# Mutational analysis of a minibinder against YbjK

A phenylalanine is the lone aromatic residue in this site on YbjK, a bacterial DNA-binding transcriptional regulator. It lies near the end of a helix, just before a proline-containing loop.

Target sequence: MTAEALPGAGDERVHRVRRYDPDRRQRLVDTALEVIAEHGVIGATHRAIARAADVPLGSTTYHFASIDELLATVFTVHAERVAQALEERMREAPDRQAALDALARHLSADLLGSDRTLVLAVELYVAAARRPALRVVTQDWMERSRRALELHFDPVTARELDALVEGLVLHQFLSTDPMTPEQVRHALVRITR

Starting 80-residue minibinder: ESEVDRDWLAKQARKSIKMYEAGAGDPEALMKLLEKIIRVASDPDVKRDASELLEALRRGGITSEEVIRALRKLLRAVEA

Co-folded model of the target and the binder:
């Protein structure tokens, strides 16, 4: 929402819109993701997010008209960040061997380096199962991941690697008997044979 | 320690600490995990700290608080 009518000539300060603060919007997005990571989507209300961000409730309702809009926005930001990390690694890898090594680093650092990353992905998956509007977010994420892998692998292999990484991340996060890094790398190599 | 191995080692130590702090620690599962940690680690200090905790668990009688302290020591060695 933009402020108001453009002003009389010559006084830009009166007409600079302080209501739209891109830094505050970004802080609300990041705060909302933190709230979701800690308390789930069910704990992510306008009031809870405003409290956690230390801003007035009106600030959150100004930037997000509904909880559905808020969820779509913040999960899109999260999914874009994770997709960008993979895209950078695949773009920087000079060959297939380097791409597999980079994929292992993506798994260990980008996906498992913080508990929040996987928790947010699982929260999105559950929310998308119940809120069809969020399925665009998950579909776009899957497409970007596969395209990144397709820089080095045929489409069938890229699809299989994408699915395998998702399963490995989940099991590595939850298992009391996790695979070692050598076992993870071996599984990735196996898919490409 | 490779970057991937260091990440993995630190993750396992942190997960184990959280499990024990929540009252959900399983000494048998931790012993198996420590055997893997010893194989993955290249740093002698990490191998030593993991081996000491593994031996203490095998002897028995170690408290959850003692396990947590040993795991924090192990994590510091991984991150050093």

All structures and outcomes here are computed predictions, and none has been tested experimentally. Each variant is compared with the parent sequence, the best design at that point. Mutations always refer to the binder.

## D43N

D43 sits in a binder loop and has no lasting contact with the target. The predicted effect of D43N on binding is an improvement, and this variant becomes the parent sequence. N43 also stays clear of the target, so the contacts do not explain the gain.

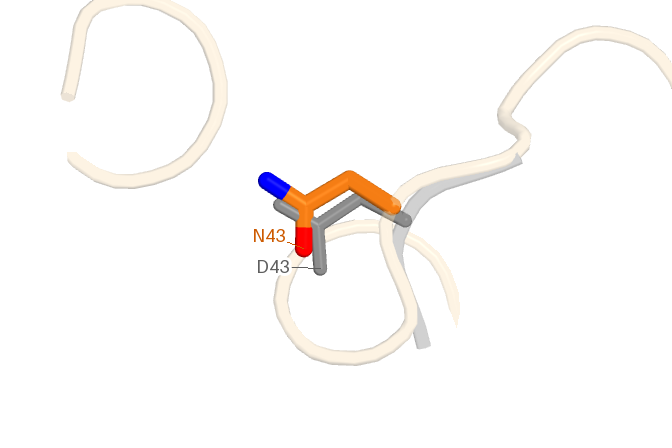
D43N, with the old side chain in gray and the new in orange; target residues, blue in other close-ups, are too distant to appear. Throughout, dashed lines are the polar contacts of just the one model drawn; the description keeps to bonds found in a majority of the models.

## K15L/A29V

K15, in helix 1, hydrogen-bonds to the backbone of target Q172 and S175, while A29, in helix 2, grazes target T176. With K15L/A29V, predicted binding goes down sharply, and both mutations are dropped. No reliable bound structure emerges. Leucine cannot make the lysine's hydrogen bonds, a plausible cause, although V29 may contribute.

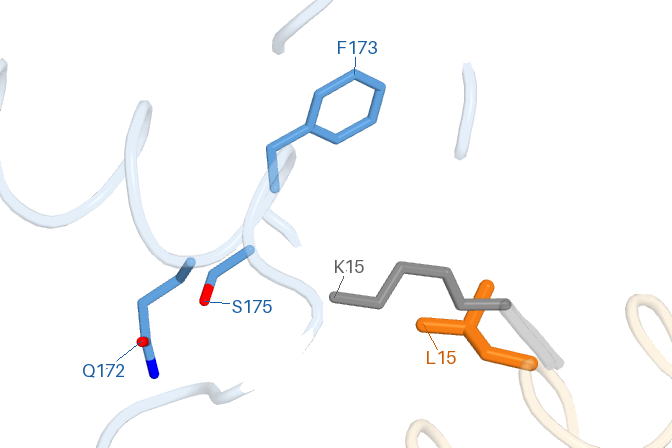
K15L beside target Q172, F173 and S175.

## V4K/V40M

V4, in helix 1, rests against target R105 and P181, and V40, in helix 2, against target T180 and P181. V4K/V40M produces much weaker predicted binding and is discarded. The binder cannot be placed with confidence. Lysine may be repelled by R105, or methionine may crowd P181.

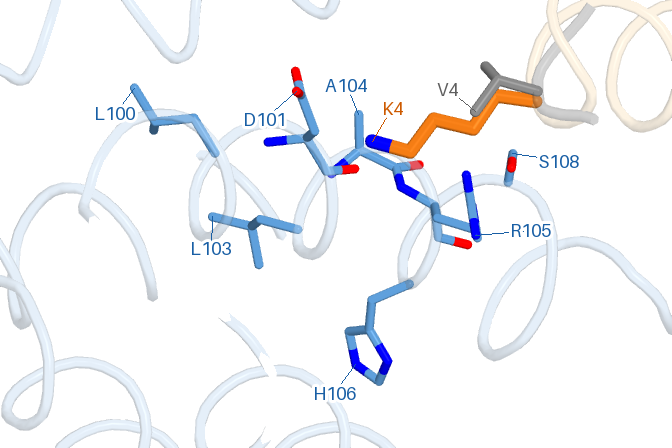
V4K overlaid on the parent pose, near target residues including A104, R105 and S108.

## W8N/K11R

In helix 1, W8 lies across target M179, T180 and P181 and hydrogen-bonds to the M179 backbone. K11 bonds to the backbone of target L112 and forms a salt bridge with target D115. Introducing W8N/K11R greatly decreases predicted affinity, so the parent sequence stands. The bound arrangement is uncertain. Losing the broad indole surface is a likely cause, though the arginine may share responsibility.

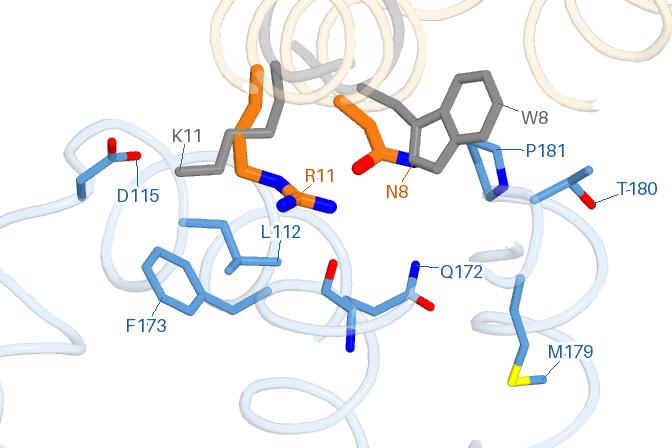
W8N/K11R overlaid on the parent pose, with target L112, D115, Q172, F173 and M179 to P181.

## D7Y/V40L

D7, in helix 1, touches and hydrogen-bonds to target S108, and V40 meets target T180 and P181. With D7Y/V40L, the binder is predicted to hold the target far more loosely, and the pair is rejected. No dependable complex is obtained. Both replacements are larger, so crowding at either position is possible.

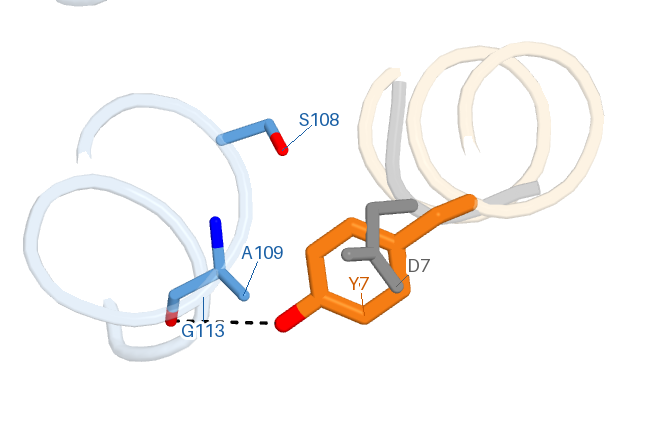
D7Y beside target S108, A109 and G113.

## K36R

K36, in helix 2, forms a salt bridge with target D177 and a hydrogen bond to the backbone of target P178. The effect of K36R on computed binding is a large reduction, so lysine stays. The variant has no well-defined placement. Because the charge is conserved, the target loop probably requires the reach or compact tip of lysine.

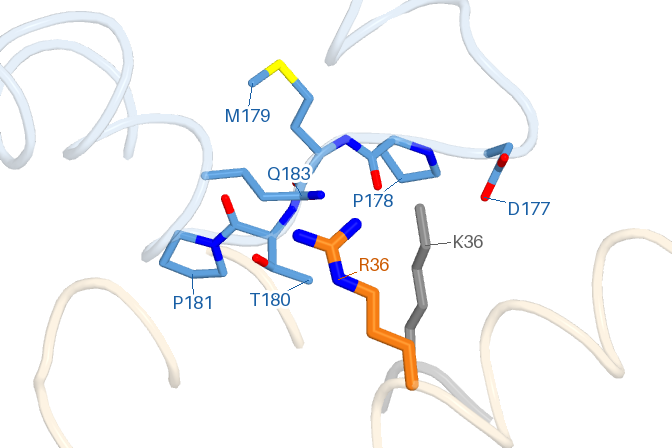
K36R overlaid on the parent pose, with target D177 to P181 and Q183.

## E3Q

E3, early in helix 1, lies against target R105 and forms a salt bridge with it. With E3Q, predicted binding stays about level, and the mutation is not adopted. Q3 has no persistent target contact, suggesting that the salt bridge contributes little.

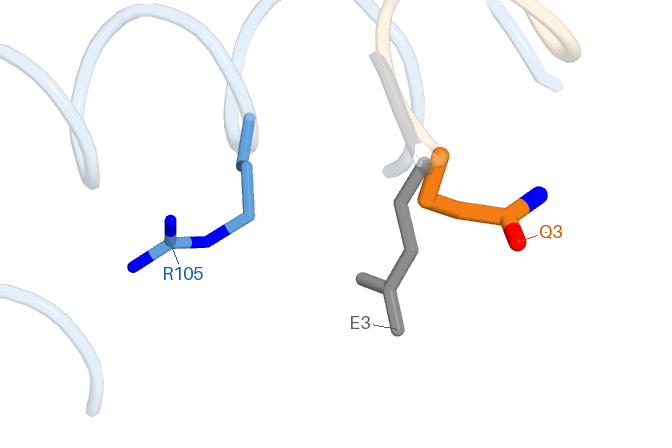
E3Q beside target R105.

## D5W

D5, in helix 1, only brushes target P181. D5W produces far weaker modelled binding and is set aside. No trustworthy pose results. So slight an original contact does not explain the loss, though tryptophan may be too bulky for this edge of the interface.

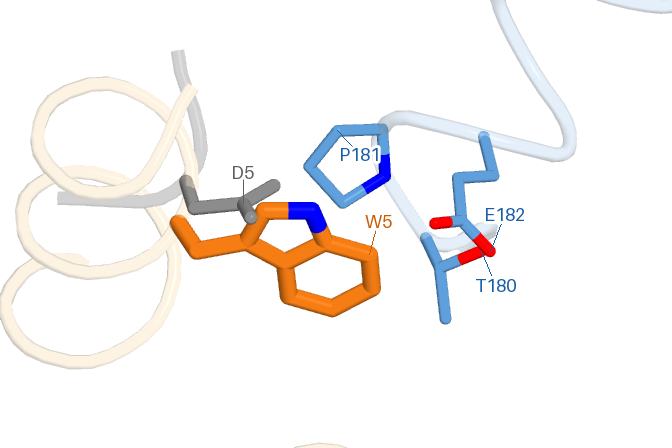
D5W beside target T180, P181 and E182.

## Q12W/V40E

Q12, in helix 1, just reaches target P178, while V40 contacts target T180 and P181. Introducing Q12W/V40E sharply decreases expected affinity, and neither mutation is kept. The binding geometry is unresolved. Tryptophan may clash with the target loop, or glutamate may bring charge into a largely nonpolar contact.

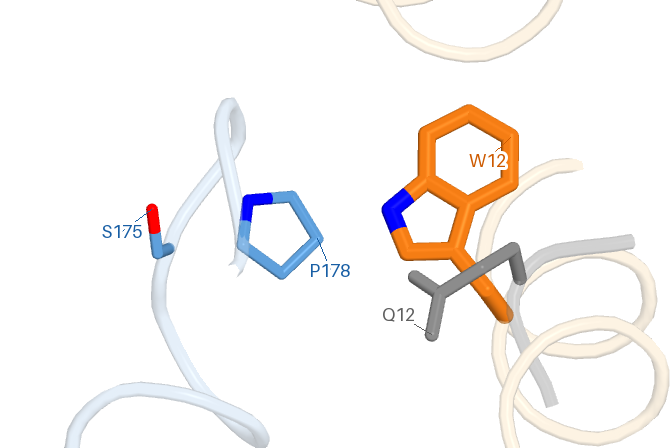
Q12W overlaid on the parent pose, with target S175 and P178.

## D7N/K11M

D7 hydrogen-bonds to target S108, and K11 engages target D115 and the L112 backbone. With D7N/K11M, the binder is predicted to hold the target far more tightly, and this becomes the parent sequence.

N7 keeps the S108 bond, while M11 nestles against target L112 and Q172. Binder Q12 and K15 gain packing against target P178 and F173, respectively, and binder E3 loses its salt bridge. Nonpolar contact at position 11 may be worth more than the lysine's polar interactions, but removing the charge at position 7 could also help.

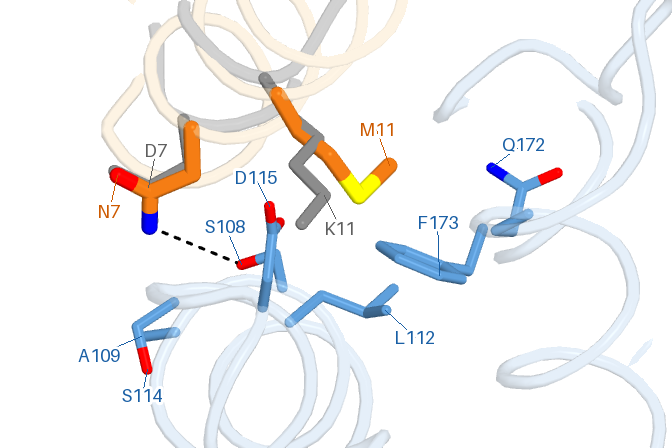
D7N/K11M among target residues including S108, L112, D115, Q172 and F173.

## D5N

D5 still makes only glancing contact with target P181. The predicted effect of D5N on binding is neutral, and the parent sequence is retained. N5 is equally peripheral, and binder K15 loses its contact with target F173. The negative charge at position 5 appears dispensable when size is preserved.

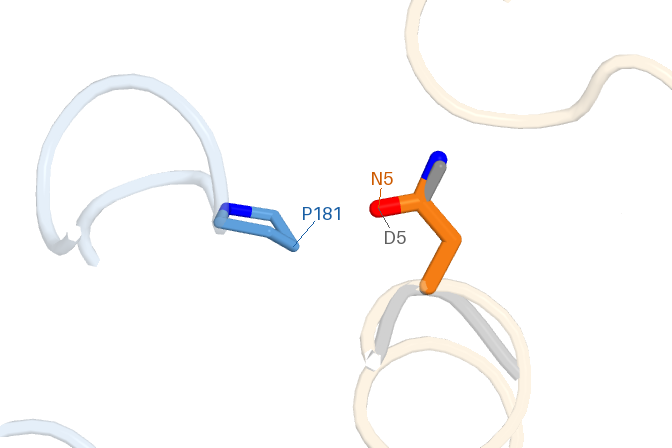
D5N beside target P181.

## M11F/I37F

M11 lies against target L112 and Q172, whereas I37, in helix 2, has no stable target contact. With M11F/I37F, predicted binding goes up, and both mutations are carried forward.

F11 keeps the methionine's contacts and adds target F173, while binder W8 and Q12 gain hydrogen bonds to Q172. F37 remains off the interface. Contact between the aromatic rings is a plausible explanation, although an indirect effect of F37 cannot be excluded.

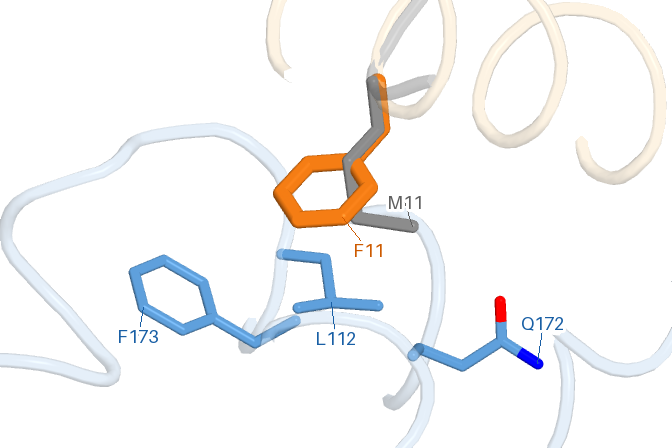
M11F beside target L112, Q172 and F173.

## V4F/K15F

V4 now fits among target A104, R105 and P181, and K15 bonds to the backbone of target Q172 and S175. V4F/K15F produces much weaker computed binding and is discarded. No credible docked structure is found. A ring may overfill the space at position 4, and F15, like L15 earlier, lacks a side-chain hydrogen-bond donor.

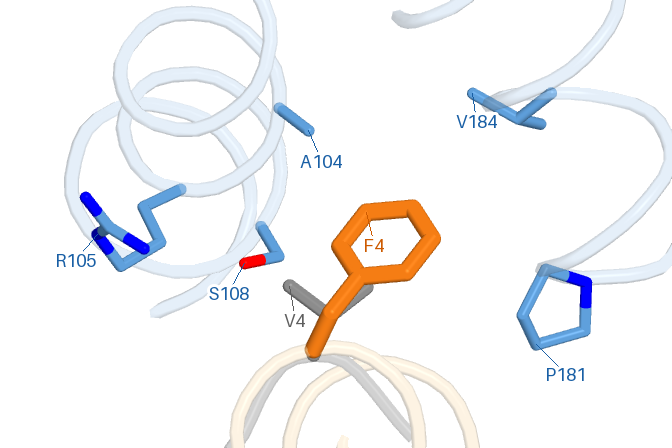
V4F among target A104, R105, S108, P181 and V184.

## F11R/F37I

F11 contacts target L112, Q172 and F173, while F37 has no regular partner on the target. Introducing F11R/F37I decreases predicted affinity, so both phenylalanines stay.

R11 touches L112, bonds to its backbone and pairs with target D115, but gives up Q172 and F173. I37 remains off the interface. Binder N7 loses its hold on target S108, and binder V4 its contact with target A104. The salt bridge seems a poor substitute for aromatic packing, though the reversion at position 37 may also matter.

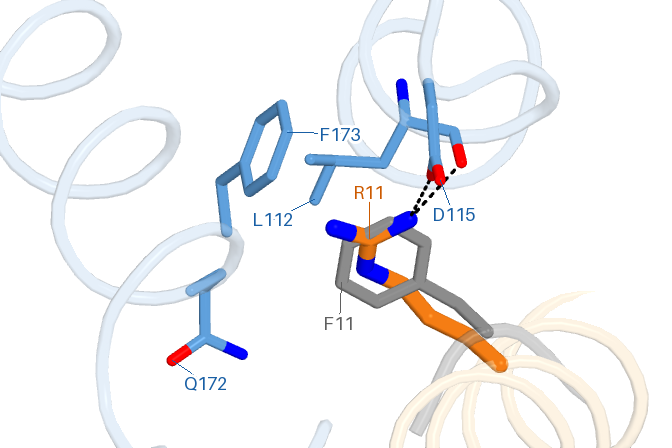
F11R beside target L112, D115, Q172 and F173.

## N7F/S64D

N7 touches and hydrogen-bonds to target S108, while S64, in helix 4, makes no sustained target contact. With N7F/S64D, the binder is predicted to hold the target more loosely, and the pair is dropped. F7 spreads over target S108, A109 and G113 without the hydrogen bond, binder V4 loses target A104, and D64 gains no contact. As with D7Y, a ring may suit position 7 less than a small polar group, though neither variant isolates this.

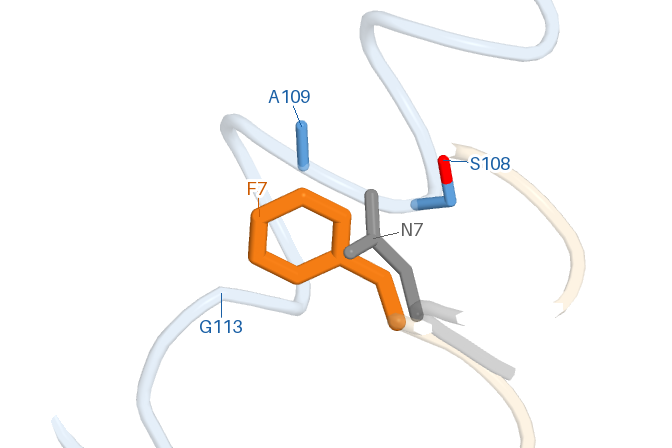
N7F beside target S108, A109 and G113.

## Final design: D7N/K11F/I37F/D43N

The best design comes from the M11F/I37F variant and is predicted to bind far better than the starting sequence, with a confidently modelled interface.

Final sequence: ESEVDRNWLAFQARKSIKMYEAGAGDPEALMKLLEKFIRVASNPDVKRDASELLEALRRGGITSEEVIRALRKLLRAVEA

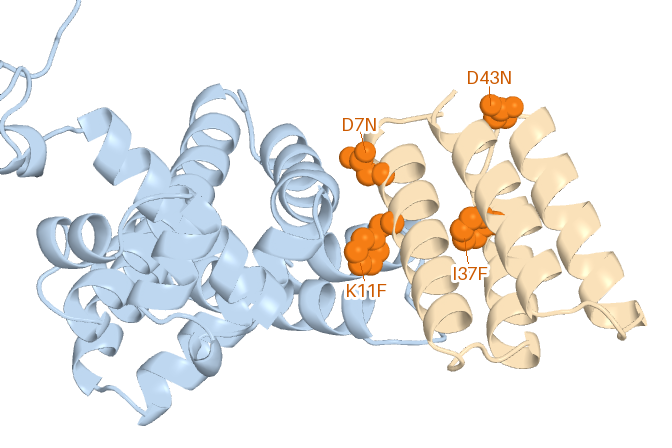
The final complex, with the target in pale blue, the binder in pale orange and side chains that differ from the start as orange spheres.

## What YbjK wants from a binder

The predictions favor a nonpolar center, with binder W8 across target M179 to P181 and a hydrophobic residue at position 11, best seen with phenylalanine, against target L112, Q172 and F173. Compact valines at binder positions 4 and 40 flank target P181.

Around this center, they favor specific hydrogen bonds: binder N7 to target S108, binder Q12 to target Q172, and binder K15 and K36 to the target backbone, with K36 also pairing with target D177. Binder K18 and L33 contact target D115 and P178, respectively, but are untested. Charge at binder positions 3 and 5 appears optional, while F37 and N43 accompany predicted gains without steady target contact.

The clearest substitutions to avoid are arginine at binder position 36 and tryptophan at 5. Paired mutations give less certain evidence against larger or charged residues at 4 and 40, aromatic rings at 7 and 12, a small polar residue at 8, positive charge at 11 and nonpolar residues at 15.